A nanobody against the copper resistance protein CopC

The site on the bacterial copper resistance protein CopC poses a problem of mixed chemistry. It consists mostly of loops, with acidic and basic side chains lying among a few hydrophobic ones, and a binder has to make up for the water it displaces from them. All structures here are computed, and the effect of each edit is inferred from how a model rates the predicted interface, with nothing measured.

The target sequence is: MNTSNLLLKICSVTLLSGLLSIGNVSATDKPAIQFAPGKTSATVTGEIMGMDRDIYPIVAKAGQTMRVVAKNRYKLVLFHIQLPGAEGKYLPKAGEEDDANAWEGKLPVDGKYLIIVGAMRGKDSKYSLQVDIK

The starting nanobody is: EVQLVESGGGLVQPGGSLTLSCAASGFTLTNFDLAWYRQAPGKKRELVAGIYSFGGSFYMDSVKGRFTISRDNAKNSVYLQMNSLRAEDTAVYYCAASVIRNGKSTKYWGQGTLVTVSS

A model of the two together, with the target as the first chain:
Amino acid sequence: MNTSNLLLKICSVTLLSGLLSIGNVSATDKPAIQFAPGKTSATVTGEIMGMDRDIYPIVAKAGQTMRVVAKNRYKLVLFHIQLPGAEGKYLPKAGEEDDANAWEGKLPVDGKYLIIVGAMRGKDSKYSLQVDIK
Amino acid sequence: EVQLVESGGGLVQPGGSLTLSCAASGFTLTNFDLAWYRQAPGKKRELVAGIYSFGGSFYMDSVKGRFTISRDNAKNSVYLQMNSLRAEDTAVYYCAASVIRNGKSTKYWGQGTLVTVSS
Repeated sequence: MNTSNLLLKICSVTLLSGLLSIGNVSATDKPAIQFAPGKTSATVTGEIMGMDRDIYPIVAKAGQTMRVVAKNRYKLVLFHIQLPGAEGKYLPKAGEEDDANAWEGKLPVDGKYLIIVGAMRGKDSKYSLQVDIK
Repeated sequence: EVQLVESGGGLVQPGGSLTLSCAASGFTLTNFDLAWYRQAPGKKRELVAGIYSFGGSFYMDSVKGRFTISRDNAKNSVYLQMNSLRAEDTAVYYCAASVIRNGKSTKYWGQGTLVTVSS
């Protein structure tokens, strides 16, 4: 499990002084999803705070079928799936405007895909994310 | 150098309106998710409104219908139109911009602008 949060670095200010012109790098990167020996499925859990996103790398190969399901009590958690090495490019029906909370499809290329989890409406949301590859 | 600079705060009567602006320099806002947060005295900073890089927007329940977030990529700016202001809207308002780059989330904050709603 990884770090979460947030506004990792500077709370101090400070805000009060108005010198917070440069924000910190808020890394909500998660460990790459890996399956236990002999398994083709994994489930991870997390919590989305505000407009933060959790980023789950997963290495996969062209031709494999991947299934991703995000579950949360109010259906406010959704994801995008970014293609390897292709910032801003997403799998069909798993893009920024698709509001996917479930996805299944055949993977087009080898590499490290990013499953980017976020919450609608800025509500803090606990979730589980199940990923299957076969 | 990367900066977000808010402006437009001030003193306003209940029921009044203000427009907050946030201009970015040193980077372009086009691919960023943008948000306004606020922090009232003695309280934690809370998200007020957000607008995604693809254009969708959302609001906290307490401001829905009264506040409107918008972005203008040509002016490299994000705005918060605040109408029907109430005493409980008094806070320092902060602009934030975030993007995922090279598999990492990057977030920038502005310095804040004070909004006081007082009769």

Residues are numbered sequentially along each chain, without an antibody numbering scheme. Each trial edits the best design so far, called the incumbent.

Trial 1 changes glycine 56 to arginine in CDR2. The starting design cannot be placed reliably on the target, so the glycine has no contacts to assign. The edited design is predicted to bind more tightly and becomes the incumbent. Arg56 forms a salt bridge with target Asp99, which probably helps settle the nanobody in one orientation.

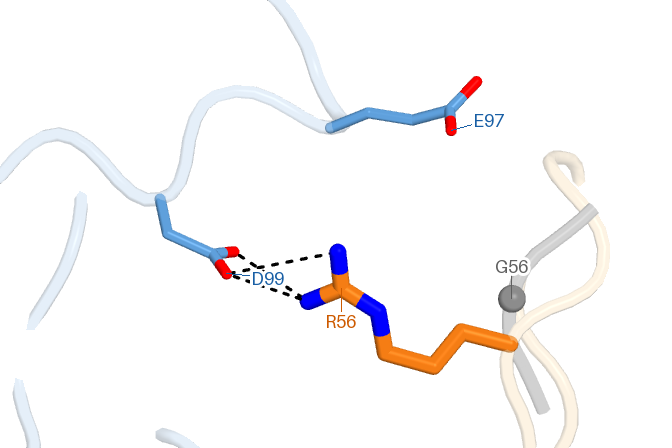
Glycine 56 to arginine near target Glu97 and Asp99, with the old residue gray, the new one orange and the target's residues blue. Throughout, dashed lines are the polar contacts of just the one model drawn; only those that persist from model to model count as bonds in the text.

Trial 2 changes serine 105 to phenylalanine in CDR3, where the serine only grazes target Ser26, Thr28, Asp29 and Ile55. The result is a far better predicted binder, and the edit is kept. Phe105 lies against target Thr28, Asp52 and Arg53. Even charged residues offer carbon surface, and a broad ring likely covers it as a small hydroxyl side chain cannot.

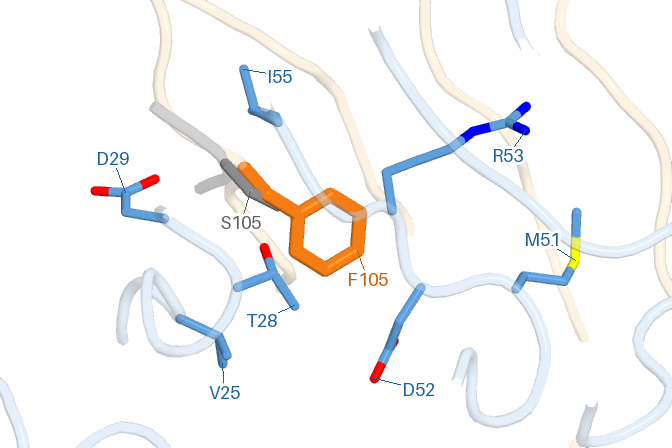
Serine 105 to phenylalanine, with target Thr28, Asp29, Asp52, Arg53 and Ile55.

Trial 3 changes lysine 104 to arginine in CDR3. The lysine rests against target Asp29 and forms a salt bridge with it. Predicted binding is about the same, so the incumbent stands. Arg104 loses the bridge and only brushes target Ala27 and Ile55, suggesting that this charge pair contributes little.

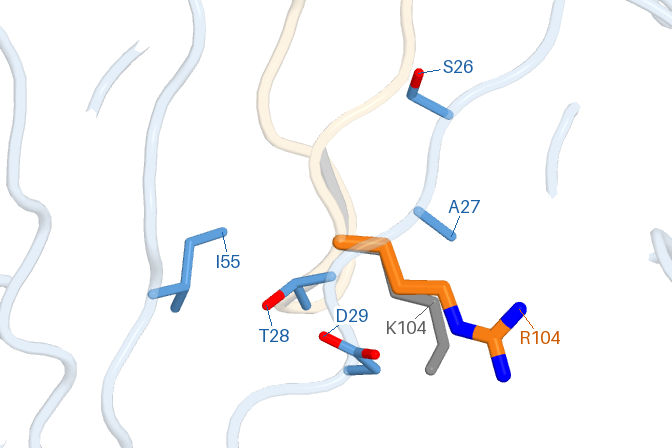
Lysine 104 to arginine, with target Ala27, Asp29 and Ile55.

Trial 4 changes phenylalanine 58 to arginine, replacing a CDR2 ring that contacts target Met51, Arg121 and Gly122. The two designs come out level in the prediction, and Phe58 stays. The arginine leans on target Met120 and hydrogen bonds to the backbone of Ala119 and Met120. Elsewhere, binder Tyr37 gains a hydrogen bond to the backbone of target Met51 and binder Asp61 pairs with target Arg121, while binder Lys104 lets go of target Asp29. The gains and losses may simply cancel.

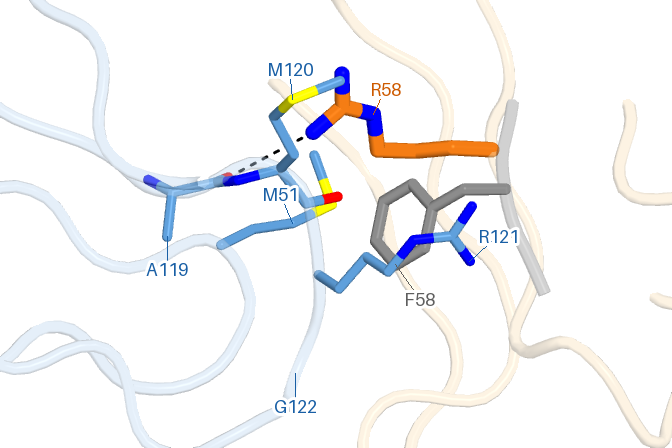
Phenylalanine 58 to arginine, with target Met51 and Ala119 through Gly122.

Trial 5 changes phenylalanine 54 to glutamate. This CDR2 ring sits against target Glu96 and Glu97. The edit is expected to reduce affinity and is dropped. Glu54 finds no lasting contact, and the bridge from binder Arg56 to target Asp99 disappears too. The likely cause is lost packing together with repulsion from an acidic loop.

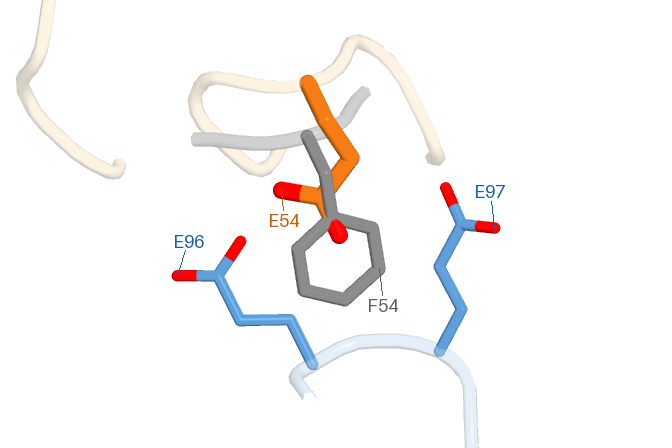
Phenylalanine 54 to glutamate, with target Glu96 and Glu97.

Trial 6 changes isoleucine 100 to valine in CDR3, where the isoleucine nestles against target Arg53, Ile55 and Ile116. Valine comes out ahead in the prediction and is carried forward. It touches the same residues, so the contacts alone do not explain the gain. Perhaps the shorter branched side chain fits with less strain.

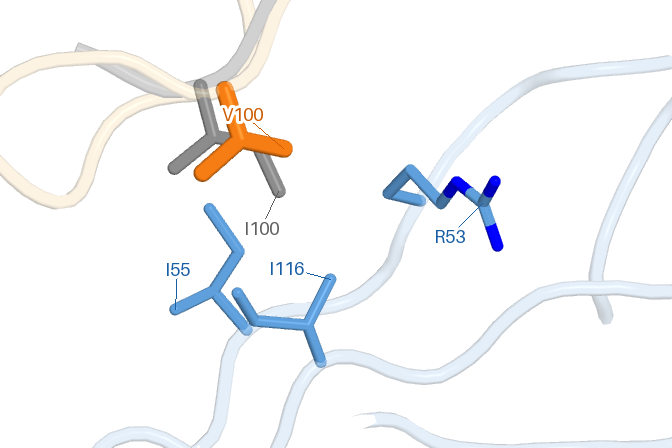
Isoleucine 100 to valine, with target Arg53, Ile55 and Ile116.

Trial 7 changes arginine 56 to serine, at the CDR2 position paired with target Asp99. This design is predicted to bind more weakly, so Arg56 remains. Serine makes no persistent contact with the target. Since both glycine and serine trail arginine, reach and positive charge appear to be what count here.

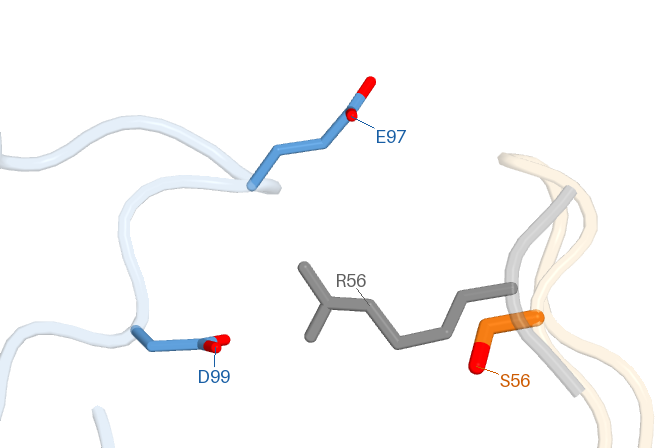
Arginine 56 to serine, with target Glu97 and Asp99.

Trial 8 repeats lysine 104 to arginine, now in the incumbent carrying Val100, where the lysine only skims target Asp29 and Ile55. Expected affinity is essentially unchanged, and lysine is retained. This time the arginine does form a salt bridge with Asp29. Neither making nor breaking that bridge moves the prediction, possibly because water competes well for both partners.

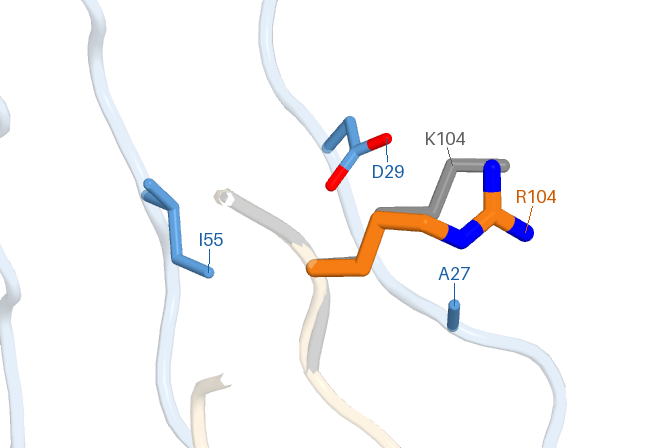
Lysine 104 to arginine near target Ala27, Asp29 and Ile55, with the old binder laid onto the new pose.

Trial 9 changes threonine 106 to isoleucine, at a CDR3 position with no stable target contact. The variant is neither a better nor a poorer predicted binder and is set aside. Ile106 also stays clear of the target, which probably explains the indifference. Binder framework residue Leu47 picks up contacts with target Gly50 and Met51, to no evident benefit.

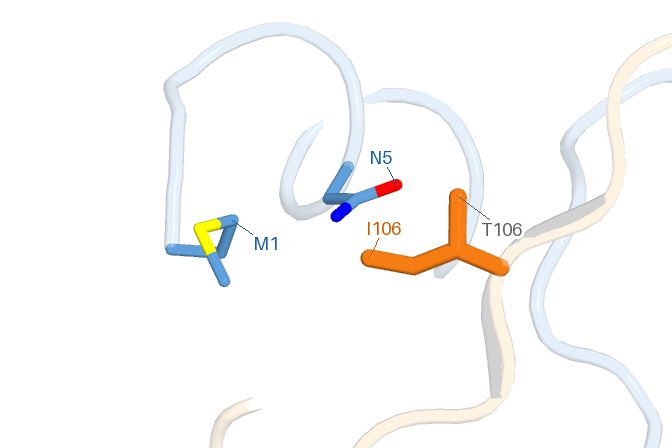
Threonine 106 to isoleucine, with target Met1 and Asn5 and the old binder superposed on the new pose.

Trial 10 changes asparagine 102 to glycine in CDR3. The asparagine hydrogen bonds through its backbone to target Glu87. Modelled affinity holds steady, and the incumbent is unchanged. Glycine makes the same bond, so the side chain seems dispensable.

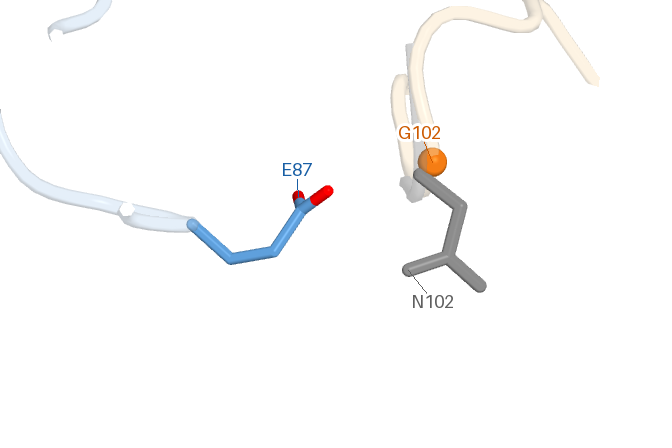
Asparagine 102 to glycine beside target Glu87, with the old binder overlaid on the new pose.

Trial 11 changes phenylalanine 54 to tyrosine, adding a hydroxyl to the ring that meets target Glu96 and Glu97. The prediction is roughly a tie, leaving Phe54 in place. Tyrosine rests on the same glutamates. Set beside the glutamate edit, this suggests that an uncharged aromatic ring suits the position, with or without a hydroxyl.

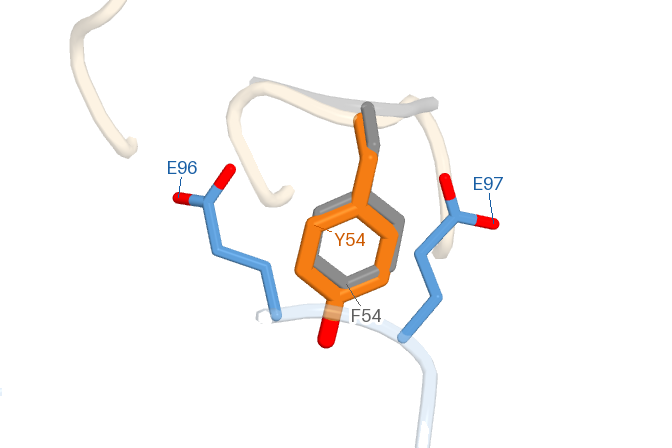
Phenylalanine 54 to tyrosine, with target Glu96 and Glu97.

Trial 12 changes isoleucine 51 to tyrosine in CDR2, where the isoleucine has only glancing contact with target Met51. Predicted binding is much as before, and the edit is not adopted. The tyrosine is equally peripheral, although binder Leu47 comes to rest on target Met51. This position probably has little direct part in the interface.

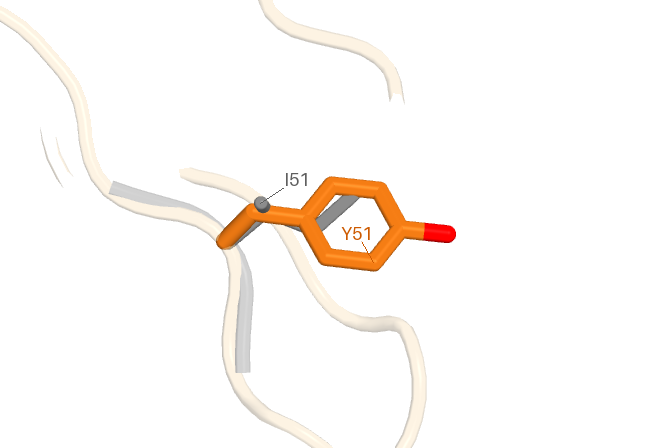
Isoleucine 51 to tyrosine, with the old binder laid onto the new pose and no target residue near enough to draw.

Trial 13 changes glycine 50 to glutamine, at the neighbouring CDR2 position, which also scarcely reaches target Met51. The variant comes out behind in the prediction, and the glycine stays. Gln50 presses against target Met51, as do binder Ala35 and Tyr37, with Tyr37 also hydrogen bonding to its backbone. However, binder Asp33, Tyr52 and Phe58 all lose their packing on that methionine. The added bulk seems to push it into a less favorable seat.

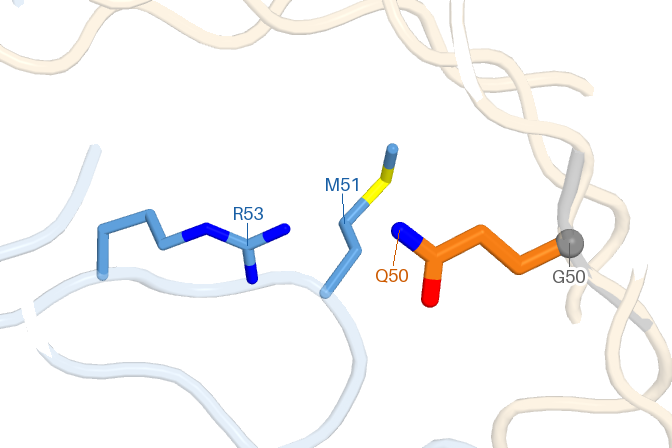
Glycine 50 to glutamine near target Met51 and Arg53, with the old binder superposed on the new pose.

Trial 14 changes phenylalanine 105 to asparagine. In the incumbent, this CDR3 ring covers target Asp52 and Arg53. The edit is expected to reduce affinity sharply and is discarded. Asn105 touches target Ala27 and hydrogen bonds to the backbone of target Arg53. As with serine, a small polar side chain apparently cannot stand in for the ring's broad contact.

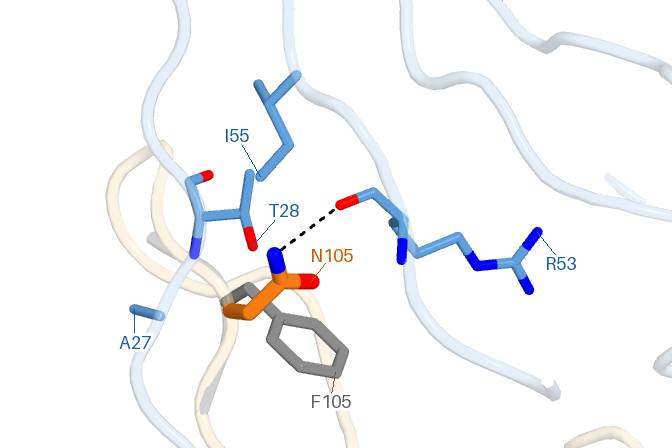
Phenylalanine 105 to asparagine near target Ala27, Thr28, Arg53 and Ile55, with the old binder overlaid on the new pose.

Trial 15 changes lysine 107 to tyrosine in CDR3, where the lysine forms a salt bridge with target Asp52. The result is a much poorer predicted binder, so Lys107 is kept. Tyr107 lies against target Met51 and hydrogen bonds to the Asp52 side chain and to the backbone of both residues. Binder Tyr37 also bonds to the Met51 backbone, and binder Leu47 meets target Gly50 and Met51. These additions do not compensate, which suggests that the positive charge facing Asp52 is especially valuable.

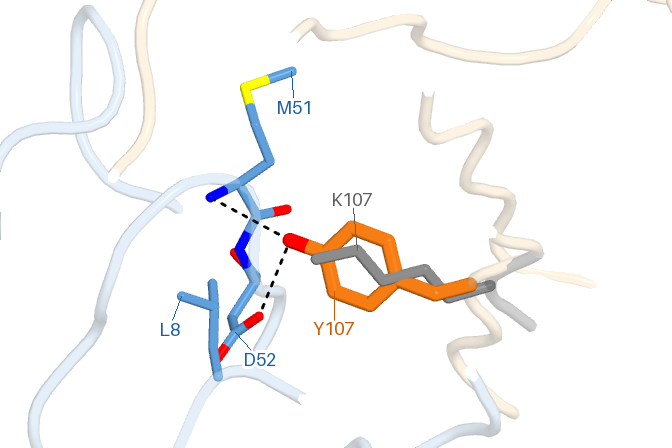
Lysine 107 to tyrosine near target Leu8, Met51 and Asp52, with the old binder laid onto the new pose.

The best design overall carries glycine 56 to arginine, isoleucine 100 to valine and serine 105 to phenylalanine. It is predicted to bind far more tightly than the start, and its interface is modelled with confidence.

Its sequence is: EVQLVESGGGLVQPGGSLTLSCAASGFTLTNFDLAWYRQAPGKKRELVAGIYSFGRSFYMDSVKGRFTISRDNAKNSVYLQMNSLRAEDTAVYYCAASVVRNGKFTKYWGQGTLVTVSS

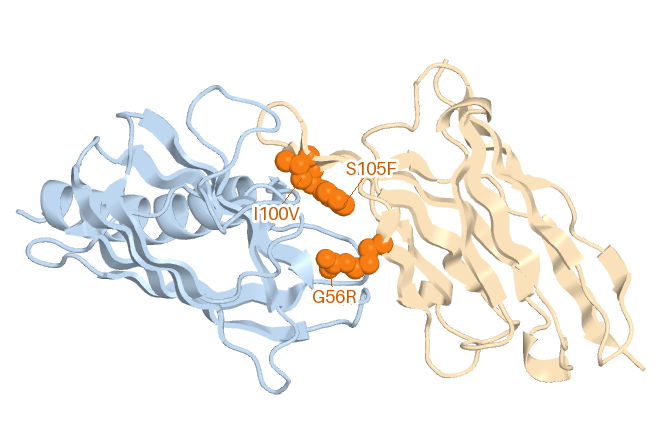
The whole final complex, with the target pale blue, the binder pale orange and the side chains that differ from the start as orange spheres.

The predictions favor a binder that grips the target loop from Met51 to Arg53 with both packing and charge. In CDR3, that means a phenylalanine at 105 over target Asp52 and Arg53, a lysine at 107 paired with Asp52, and a compact valine at 100 against Arg53, Ile55 and Ile116. Binder Asp33, Tyr52 and Phe58 surround target Met51, and Asp33 also pairs with target Arg53, though positions 33 and 52 are untested and 58 tolerates arginine. At the target's acidic loop, the predictions favor an aromatic ring at binder position 54 against Glu96 and Glu97, and an arginine at 56 reaching Asp99.

They disfavor an acid at binder position 54, small side chains at 56 and 105, added bulk at 50 and loss of the charge at 107. Binder positions 51, 102, 104 and 106 are indifferent to the edits tried. Extra hydrogen bonds and packing are not expected to help when they cost the ring at 105, the salt bridge at 107 or the existing seat for target Met51.